Scientist: How can a binder cover exposed, water-avoiding side chains on a helix while accommodating the charges around them? That is the problem at this site on a DUF4439 domain-containing protein from Actinacidiphila bryophytorum.

The target sequence is: MDVVPLETAYLFLLAAAEDVSTARDGEDTTDWSAADRAIACVRLNDGVLATAAAELGKGRPVRFDNRPAMGGPAGTGVPTPEAFRENLRLVRESTRRLVALVAAMPDDAATTSLRVTLVAHDGESLVDQQITWGRLVHLWVTDHLPPCTARRTAARHP

The starting 74-residue minibinder is: SIEEILEKMSDKELKEVNHKALLEADRLGSREGMKALYDASNYLYLPDKYPEVTREEGVENLARAIEIVEEESQ

Folding the sequences together gives this model.
């Protein structure tokens, strides 16, 4: 499938996250606890979509549900800049894997129907119905990823 | 000019050019290039979210972003 929109949206997200990772230790402008939770949420959501892509590629019935990923990873303590940089590296890996999985899918996979539960960061239901895989990937690019990027970059682009 | 070349492209071709420039900016670690490409992308990928960005503004932003990335790649 065409991955240009998907990879583009992730490159912007990763660039925004990289801006956070270059913050100096002890600077009051960075909430490392919130930053760590946000990047972990990206990694978990990458995993949910990648699993759906892999199951569709095997011709298996697929249900997509991002609610467990949006329920938040449990914090393990006060995150450090070093922990954030490691999580960012892991997100770069999960993003690369996801983009490769979608790229390898034939174009007609986009017409495959699946049950989708897609929620926003505030818990609002964006989708709770049967849609096509192509529609889900489109909504990922237009509705899921931009809020992730905006939460990191809005204060850094004026 | 780069802007004159880009003005003749389809939206699909502009997306491909933006994507190639993004990959190069990411490879270079170009923070300035990434920020400029973000501004250009609002027209290309998020027109419903940023309806105020015209095609002319999007093309102008993309041309500026390519210039930044090309200069840094020297």
């Amino acid at each position: 499938m065409d991955v240009v929109p998907l990879e583009t949206a992730y490159l912007f997200l990763l660039a925004a996250a990289e801006d956070v990772s270059t913050a100096r230790d002890g600077e009051d402008t960075t909430d490392w606890s919130a930053a760590d939770r946000a990047i972990a949420c990206v990694r978990l959501n990458d995993g949910v979509l990648a699993t759906a892509a892999a199951e569709l590629g095997k011709g298996r019935p697929v249900r997509f549900d991002n609610r467990p990923a949006m329920g938040g990873p449990a914090g393990t303590g006060v995150p450090t800049p070093e922990a954030f940089r490691e999580n960012l590296r892991l997100v770069r890996e999960s993003t690369r894997r996801l983009v490769a999985l979608v790229a390898a899918m034939p174009d007609d996979a986009a017409t495959t129907s699946l049950r989708v539960t897609l929620v926003a960061h505030d818990g609002e239901s964006l989708v709770d119905q049967q849609i096509t895989w192509g529609r889900l990937v489109h909504l990922w690019v237009t509705d899921h990823l931009p809020p992730c990027t905006a939460r990191r970059t809005a204060a850094r682009h004026p | 000019s780069i802007e004159e070349i880009l003005e003749k492209m389809s939206d699909k071709e502009l997306k491909e050019v933006n994507h190639k420039a993004l990959l190069e900016a990411d490879r270079l670690g170009s923070r300035e290039g990434m920020k400029a490409l973000y501004d250009a992308s609002n027209y290309l990928y998020l027109p419903d979210k940023y309806p105020e960005v015209t095609r002319e503004e999007g093309v102008e932003n993309l041309a500026r972003a390519i210039e930044i990335v090309e200069e840094e790649s020297q």

Colleague: The structures and binding outcomes here are all computational predictions, not measurements. Every mutation is in the binder, and each trial is compared with the parent sequence, the best design so far.

Scientist: The first trial changes Asn18 to Gln and His19 to Met in helix 2, and Tyr38 to Asn and Tyr45 to Ile in helix 3. Asn18 grazes target Thr8, and His19 touches target Val4 and hydrogen-bonds to Glu7. Tyr38 rests on target Phe12, and Tyr45 on target Pro5 and Thr8. Does this weaken or strengthen the association?

Colleague: It greatly weakens the predicted association. No reliable bound arrangement emerges. Losing two aromatic rings and a hydrogen bond may contribute, but no single mutation can be blamed.

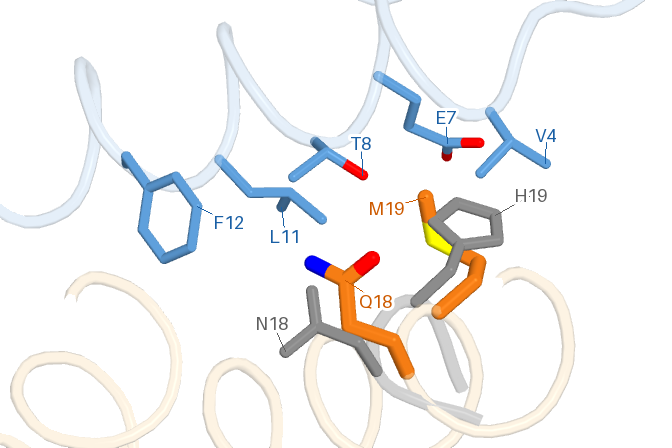
His19 to Met and Asn18 to Gln near target Val4, Glu7 and Thr8, with old side chains gray, new ones orange and target residues blue. Throughout, dashed lines are the polar contacts of just the one model drawn; the text goes by what most predictions agree on, which may be fewer bonds.

Scientist: Next come Leu23 to Asn and Asp26 to Tyr in helix 2, with Met34 to Leu and Tyr38 to Ser in helix 3. The first three touch target Leu11. Asp26 also salt-bridges to target Arg92, Met34 reaches target Ala15, and Tyr38 meets target Phe12. Would this mature affinity?

Colleague: No, predicted affinity erodes sharply, again without a dependable placement. Stripping away nonpolar surface and a charge pair together is a plausible cause.

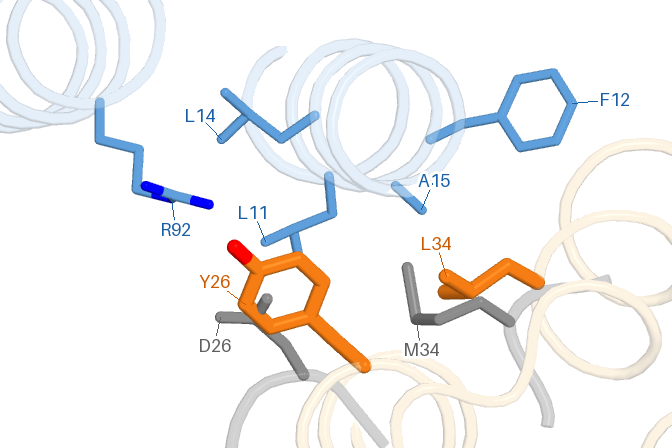
Asp26 to Tyr and Met34 to Leu near target Leu11, Ala15 and Arg92.

Scientist: Val69, in helix 4, has no steady target contact. Would Val69 to Leu compromise the binder's hold?

Colleague: Unlikely; the modelled hold tightens, and this becomes the parent sequence. Leu69 also lacks steady contact, but binder Lys49, in a loop, now meets target Thr142 and salt-bridges to Asp143. Any effect is presumably indirect, perhaps through the binder's own packing.

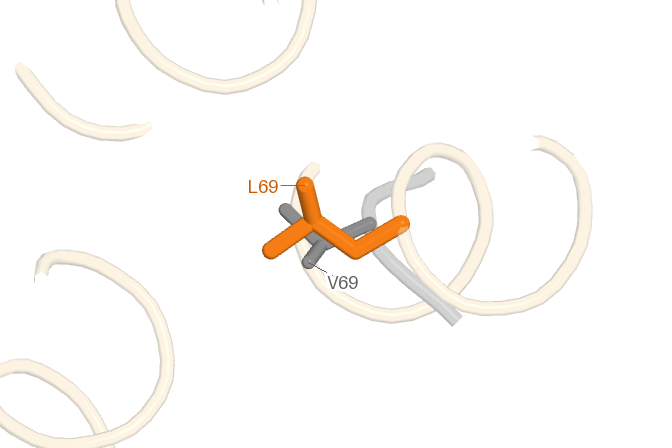
Val69 to Leu, with no target residue close enough to draw.

Scientist: Tyr38 now lies against target Phe12 and Arg151. Would the Tyr38 to Arg variant bind less well?

Colleague: No, it is predicted to bind far better and is carried forward. Arg38 keeps the Phe12 contact, while binder loop residue Leu46 moves from target Thr142 to Val141. A long, positively charged side chain can sit favorably against an aromatic ring, which may explain the gain.

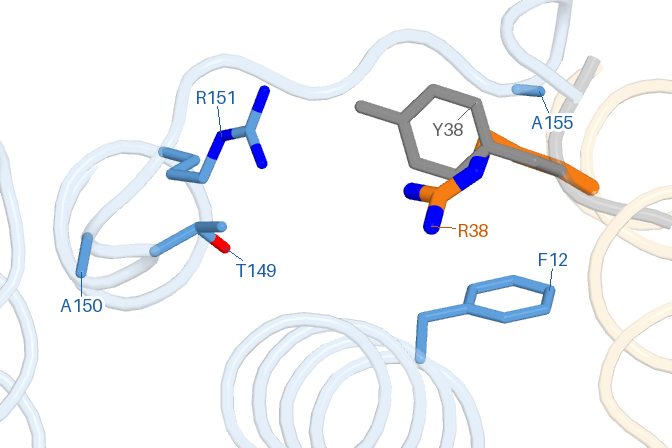
Tyr38 to Arg near target Phe12 and Arg151.

Scientist: Consider His19 to Val, Leu22 to Val, Tyr45 to Ile and Lys49 to Thr. His19 engages target Val4 and Glu7, and Leu22, in helix 2, covers target Thr8, Leu11 and Phe12. Tyr45 now touches target Val4 and Pro5, and Lys49 hydrogen-bonds to the backbone of target Thr142. Is this an upgrade?

Colleague: No, it is a large predicted downgrade. Both valines keep their packing partners, Ile45 meets target Thr8, and Thr49 meets target Pro146. However, both hydrogen bonds disappear, as does binder Leu46's contact with target Val141. The shorter side chains may fit poorly as a group.

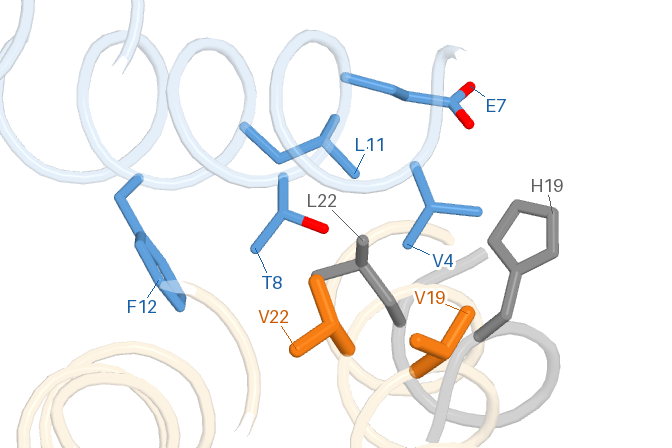
Leu22 to Val and His19 to Val near target Val4, Glu7 and Leu11.

Scientist: Arg38 leans on target Phe12. Does Arg38 to Glu weaken or strengthen the association?

Colleague: It weakens it in the prediction. Glu38 touches target Phe12 and Thr149 and hydrogen-bonds to the backbone of Ala150, but the binder shifts and its Leu22 leaves target Leu11. Negative charge seems less suitable here, despite the added contacts.

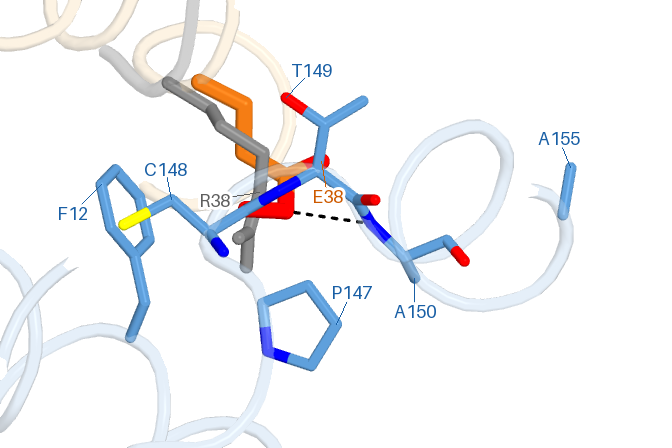
Arg38 to Glu near target Phe12, Thr149 and Ala150.

Scientist: Take Ile2 to Leu, His19 to Arg, Met34 to Leu and Arg38 to Gly. Ile2, in helix 1, has no steady contact. His19 meets target Val4 and Glu7, Met34 spans target Leu11, Phe12 and Ala15, and Arg38 shares Phe12. Is this affinity-maturing?

Colleague: No, computed affinity falls steeply. Leu2 stays off the interface, Arg19 loses the Glu7 bond, Leu34 loses Ala15, and Gly38 scarcely reaches Phe12. The binder shifts, linking its Arg31 to target Thr22 and its Lys35 to target Asp19, but these polar contacts apparently cannot compensate.

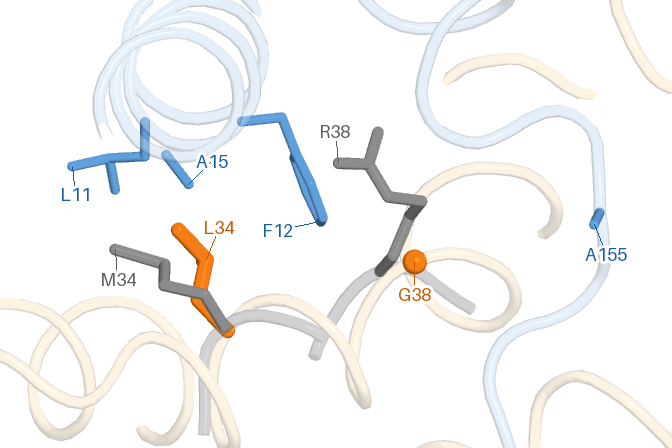
Met34 to Leu and Arg38 to Gly near target Leu11, Phe12 and Ala15.

Scientist: Leu23 now only brushes target Glu7. Would Leu23 to Asn alone compromise the hold?

Colleague: Yes, the predicted hold loosens. Asn23 brushes Glu7 too, so the contacts don't explain it. Asparagine's lower tendency to form helices is one possibility.

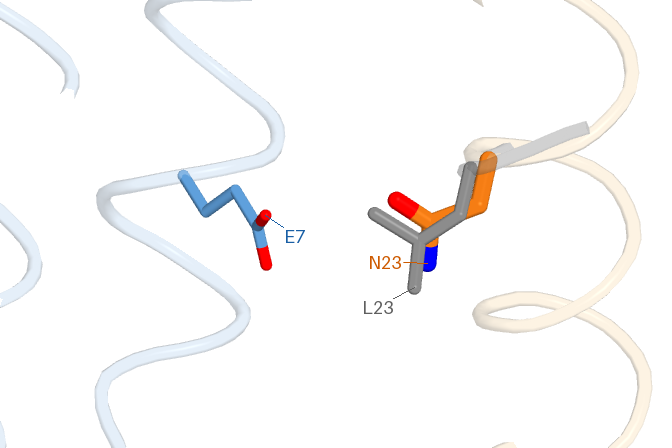
Leu23 to Asn near target Glu7.

Scientist: Now Asn18 to Phe comes with Arg31 to Lys, Asp39 to Ala and Ala40 to Pro in helix 3. Only Arg31 has a steady contact, lying against target Asp19 in a salt bridge. Would this variant bind less well?

Colleague: No, it is expected to bind better, and all four mutations enter the parent sequence. Phe18 settles on target Val4 and Thr8, Lys31 keeps the bridge, and Ala39 and Pro40 make no steady contact. Binder Leu22 loses target Phe12. The new ring may help by burying nonpolar surface, but this trial doesn't isolate it.

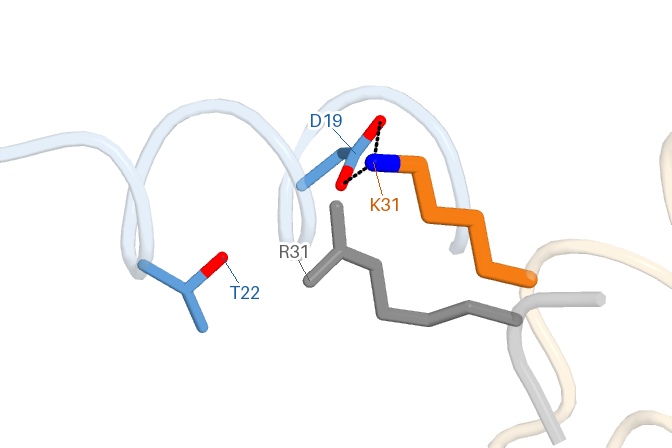
Arg31 to Lys near target Asp19 and Thr22.

Scientist: What about Leu22 to Phe, Arg38 to Val, Tyr45 to Gln and Lys49 to Arg? Leu22 touches target Thr8 and Leu11, Arg38 target Phe12, Tyr45 target Val4 and Pro5, and Lys49 target Thr142. Is that an upgrade?

Colleague: No, it is a major downgrade in modelled binding. Phe22 adds target Phe12, Val38 retains it, and Gln45 adds a hydrogen bond to target Thr8. Yet Arg49 loses the backbone bond, and binder Phe18, Lys31 and Met34 lose packing against target Val4, Asp19 and Leu11, respectively. Local gains seem to cost the wider fit.

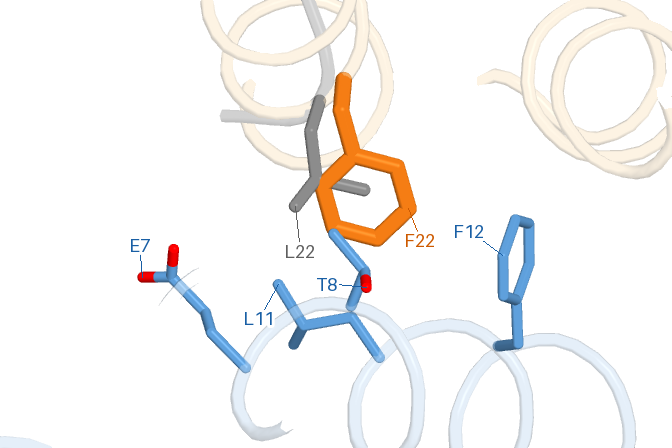
Leu22 to Phe near target Thr8, Leu11 and Phe12.

Scientist: Lys31 salt-bridges to target Asp19. Does Lys31 to Ile weaken or strengthen the association?

Colleague: Neither, by prediction, so Lys31 stays. Ile31 rests against target Ala15 and Asp19. Either that packing offsets the lost bridge, or the bridge contributes little.

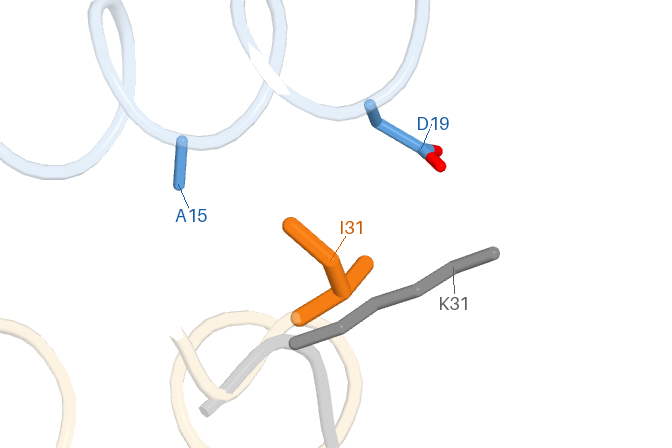
Lys31 to Ile near target Ala15 and Asp19.

Scientist: Phe18 covers target Val4 and Thr8. Would Phe18 to Tyr mature affinity?

Colleague: No, predicted affinity stays flat, and Phe18 remains. Tyr18 keeps Val4 and hydrogen-bonds to Thr8. That bond may merely repay the cost of taking a hydroxyl out of water.

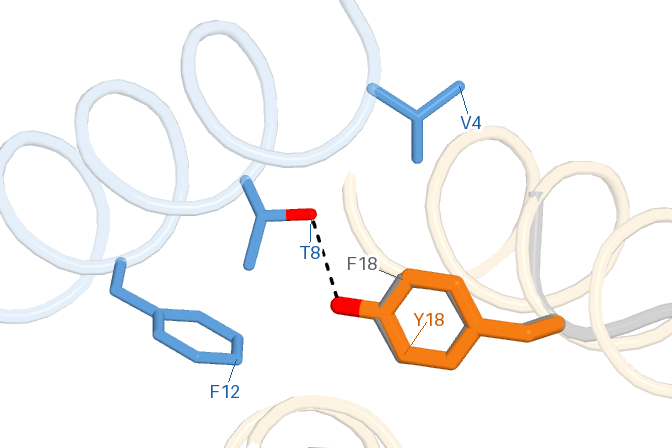
Phe18 to Tyr near target Val4 and Thr8.

Scientist: Leu37, in helix 3, sits against target Phe12. Would Leu37 to Val compromise the hold?

Colleague: Yes, a weaker hold is predicted. Val37 still touches Phe12, but binder Lys49 loses its bond to the backbone of target Thr142. Valine is shorter and branches nearer the backbone, so it may change how the helix seats.

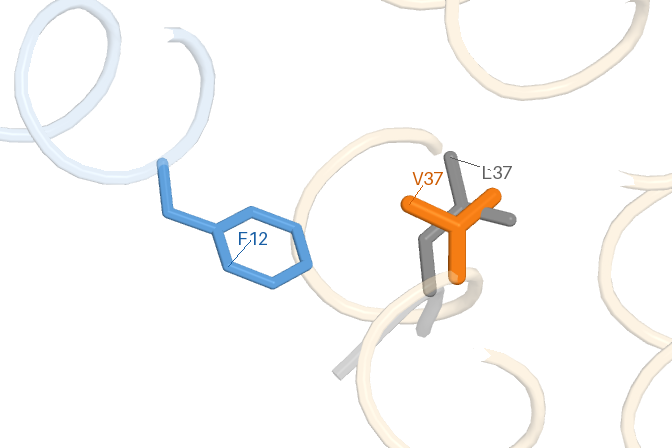
Leu37 to Val near target Phe12.

Scientist: Leu22 contacts target Thr8 and Leu11. Would the Leu22 to Met variant bind less well?

Colleague: No, it is computed to bind about as well, so Leu22 stays. Met22 keeps both contacts and reaches target Phe12, perhaps offset by the cost of ordering a flexible chain.

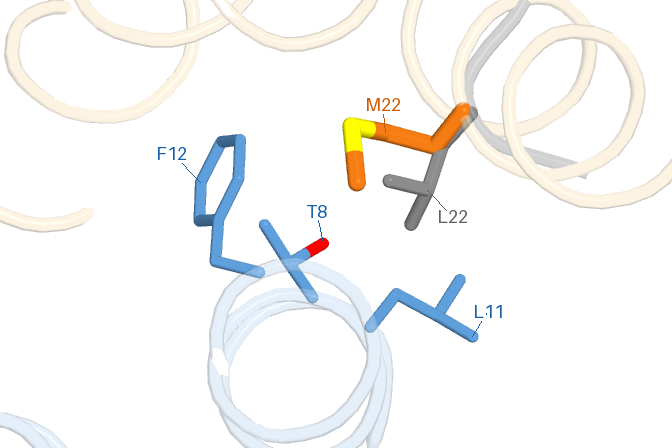
Leu22 to Met near target Thr8, Leu11 and Phe12.

Scientist: Back at Arg38, against target Phe12, is Arg38 to Lys an upgrade?

Colleague: No, it is a predicted sideways move, and Arg38 is kept. Lys38 also lies on Phe12. Since tyrosine and glutamate fare worse than arginine, a long chain with a positive tip looks like the useful feature.

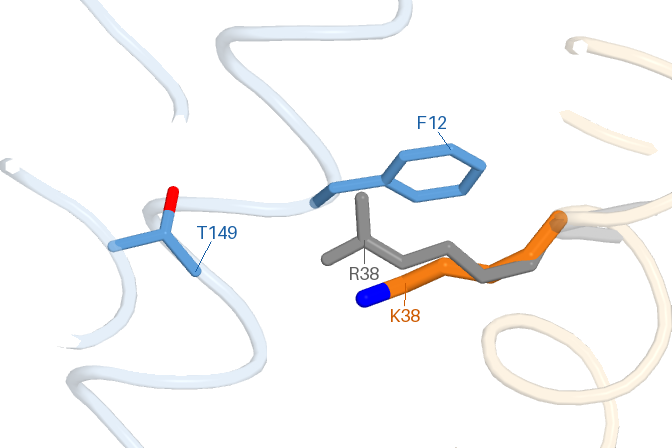
Arg38 to Lys near target Phe12 and Thr149.

Scientist: Ser41, in helix 3, also touches target Phe12. Does Ser41 to Asn weaken or strengthen the association?

Colleague: It does neither in the model, leaving Ser41 in place. Asn41 meets target Thr8 as well as Phe12, suggesting room for a slightly larger polar residue.

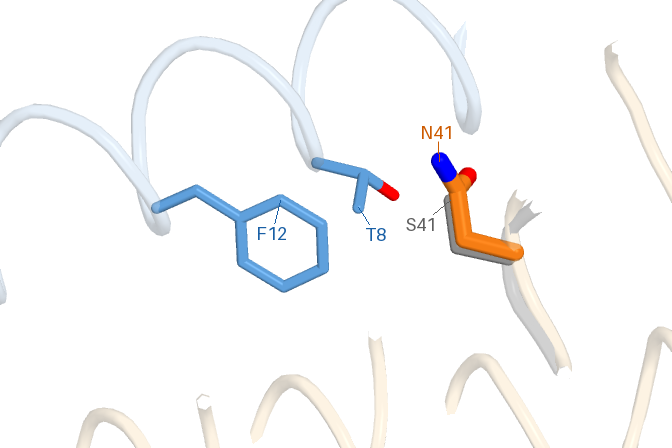
Ser41 to Asn near target Thr8 and Phe12.

Scientist: Another trial combines Phe18 to Asn, His19 to Phe, Leu22 to Tyr and Leu37 to Phe. Phe18 covers target Val4 and Thr8, His19 target Val4 and Glu7, Leu22 target Thr8 and Leu11, and Leu37 target Phe12. Would this mature affinity?

Colleague: No, expected affinity drops greatly, with no trustworthy bound structure. Three bulkier side chains may crowd the interface while position 18 loses its ring, but their effects can't be separated.

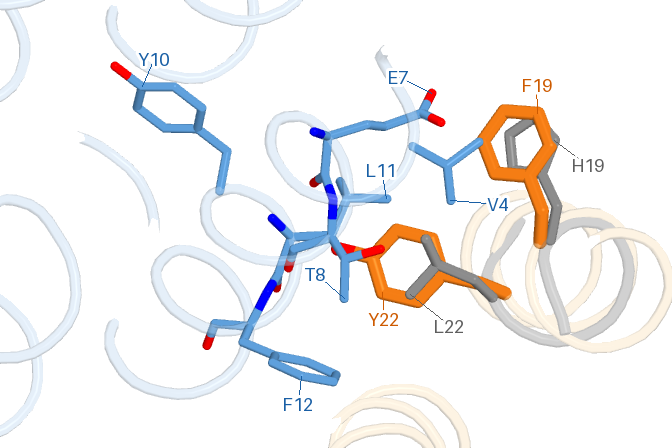
Leu22 to Tyr and His19 to Phe, overlaid on the parent sequence's pose, near target Glu7, Thr8 and Leu11.

Scientist: Lys31 pairs with target Asp19. Would Lys31 to Arg compromise the hold?

Colleague: Unlikely; the predicted hold is about the same, and Lys31 remains. Arg31 makes the same packing contact and salt bridge. This reversal suggests that the earlier four-mutation gain comes from somewhere among binder positions 18, 39 and 40.

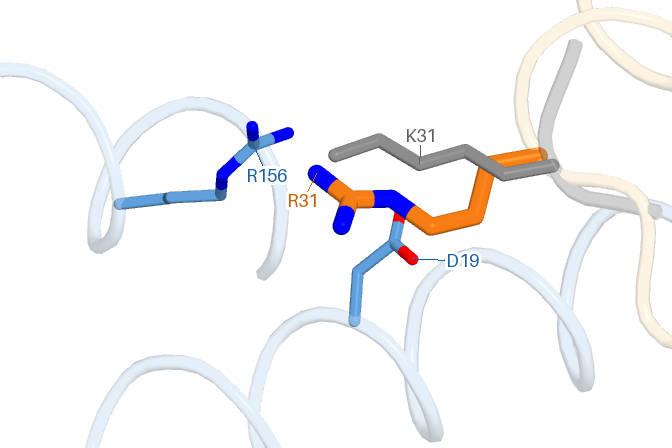
Lys31 to Arg near target Asp19 and Arg156.

Scientist: Which design is best overall?

Colleague: The one carrying Asn18 to Phe, Arg31 to Lys, Tyr38 to Arg, Asp39 to Ala, Ala40 to Pro and Val69 to Leu. It is predicted to bind far better than the start, with a confidently modelled interface.

Its sequence is: SIEEILEKMSDKELKEVFHKALLEADRLGSKEGMKALRAPSNYLYLPDKYPEVTREEGVENLARAIEILEEESQ

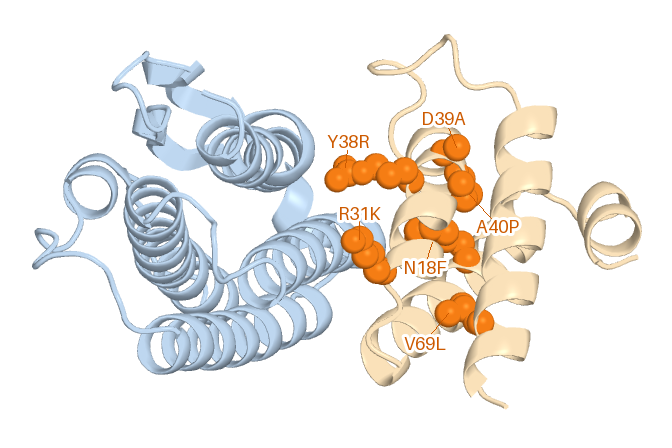
The final complex, with the target pale blue, the binder pale orange and side chains that differ from the start as orange spheres.

Scientist: So what does this target want from a binder?

Colleague: The predictions favor covering target Val4, Thr8, Leu11 and Phe12 with binder helices 2 and 3. Around Phe12, the clearest preferences are Arg or Lys at binder position 38 and Leu over Val at 37. The binder accepts Phe or Tyr at 18, Leu or Met at 22, Ser or Asn at 41, and Lys, Arg or Ile at 31. Leucine is favored at 23 and 69 despite little direct contact.

The favored design also keeps the packing of its Met34, Tyr45 and Leu46, and polar links from its His19, Asp26 and Lys49 to target Glu7, Arg92 and Thr142, respectively, though none is tested alone. The predictions argue against Glu at 38, Asn at 23, and shrinking or enlarging several interface side chains at once.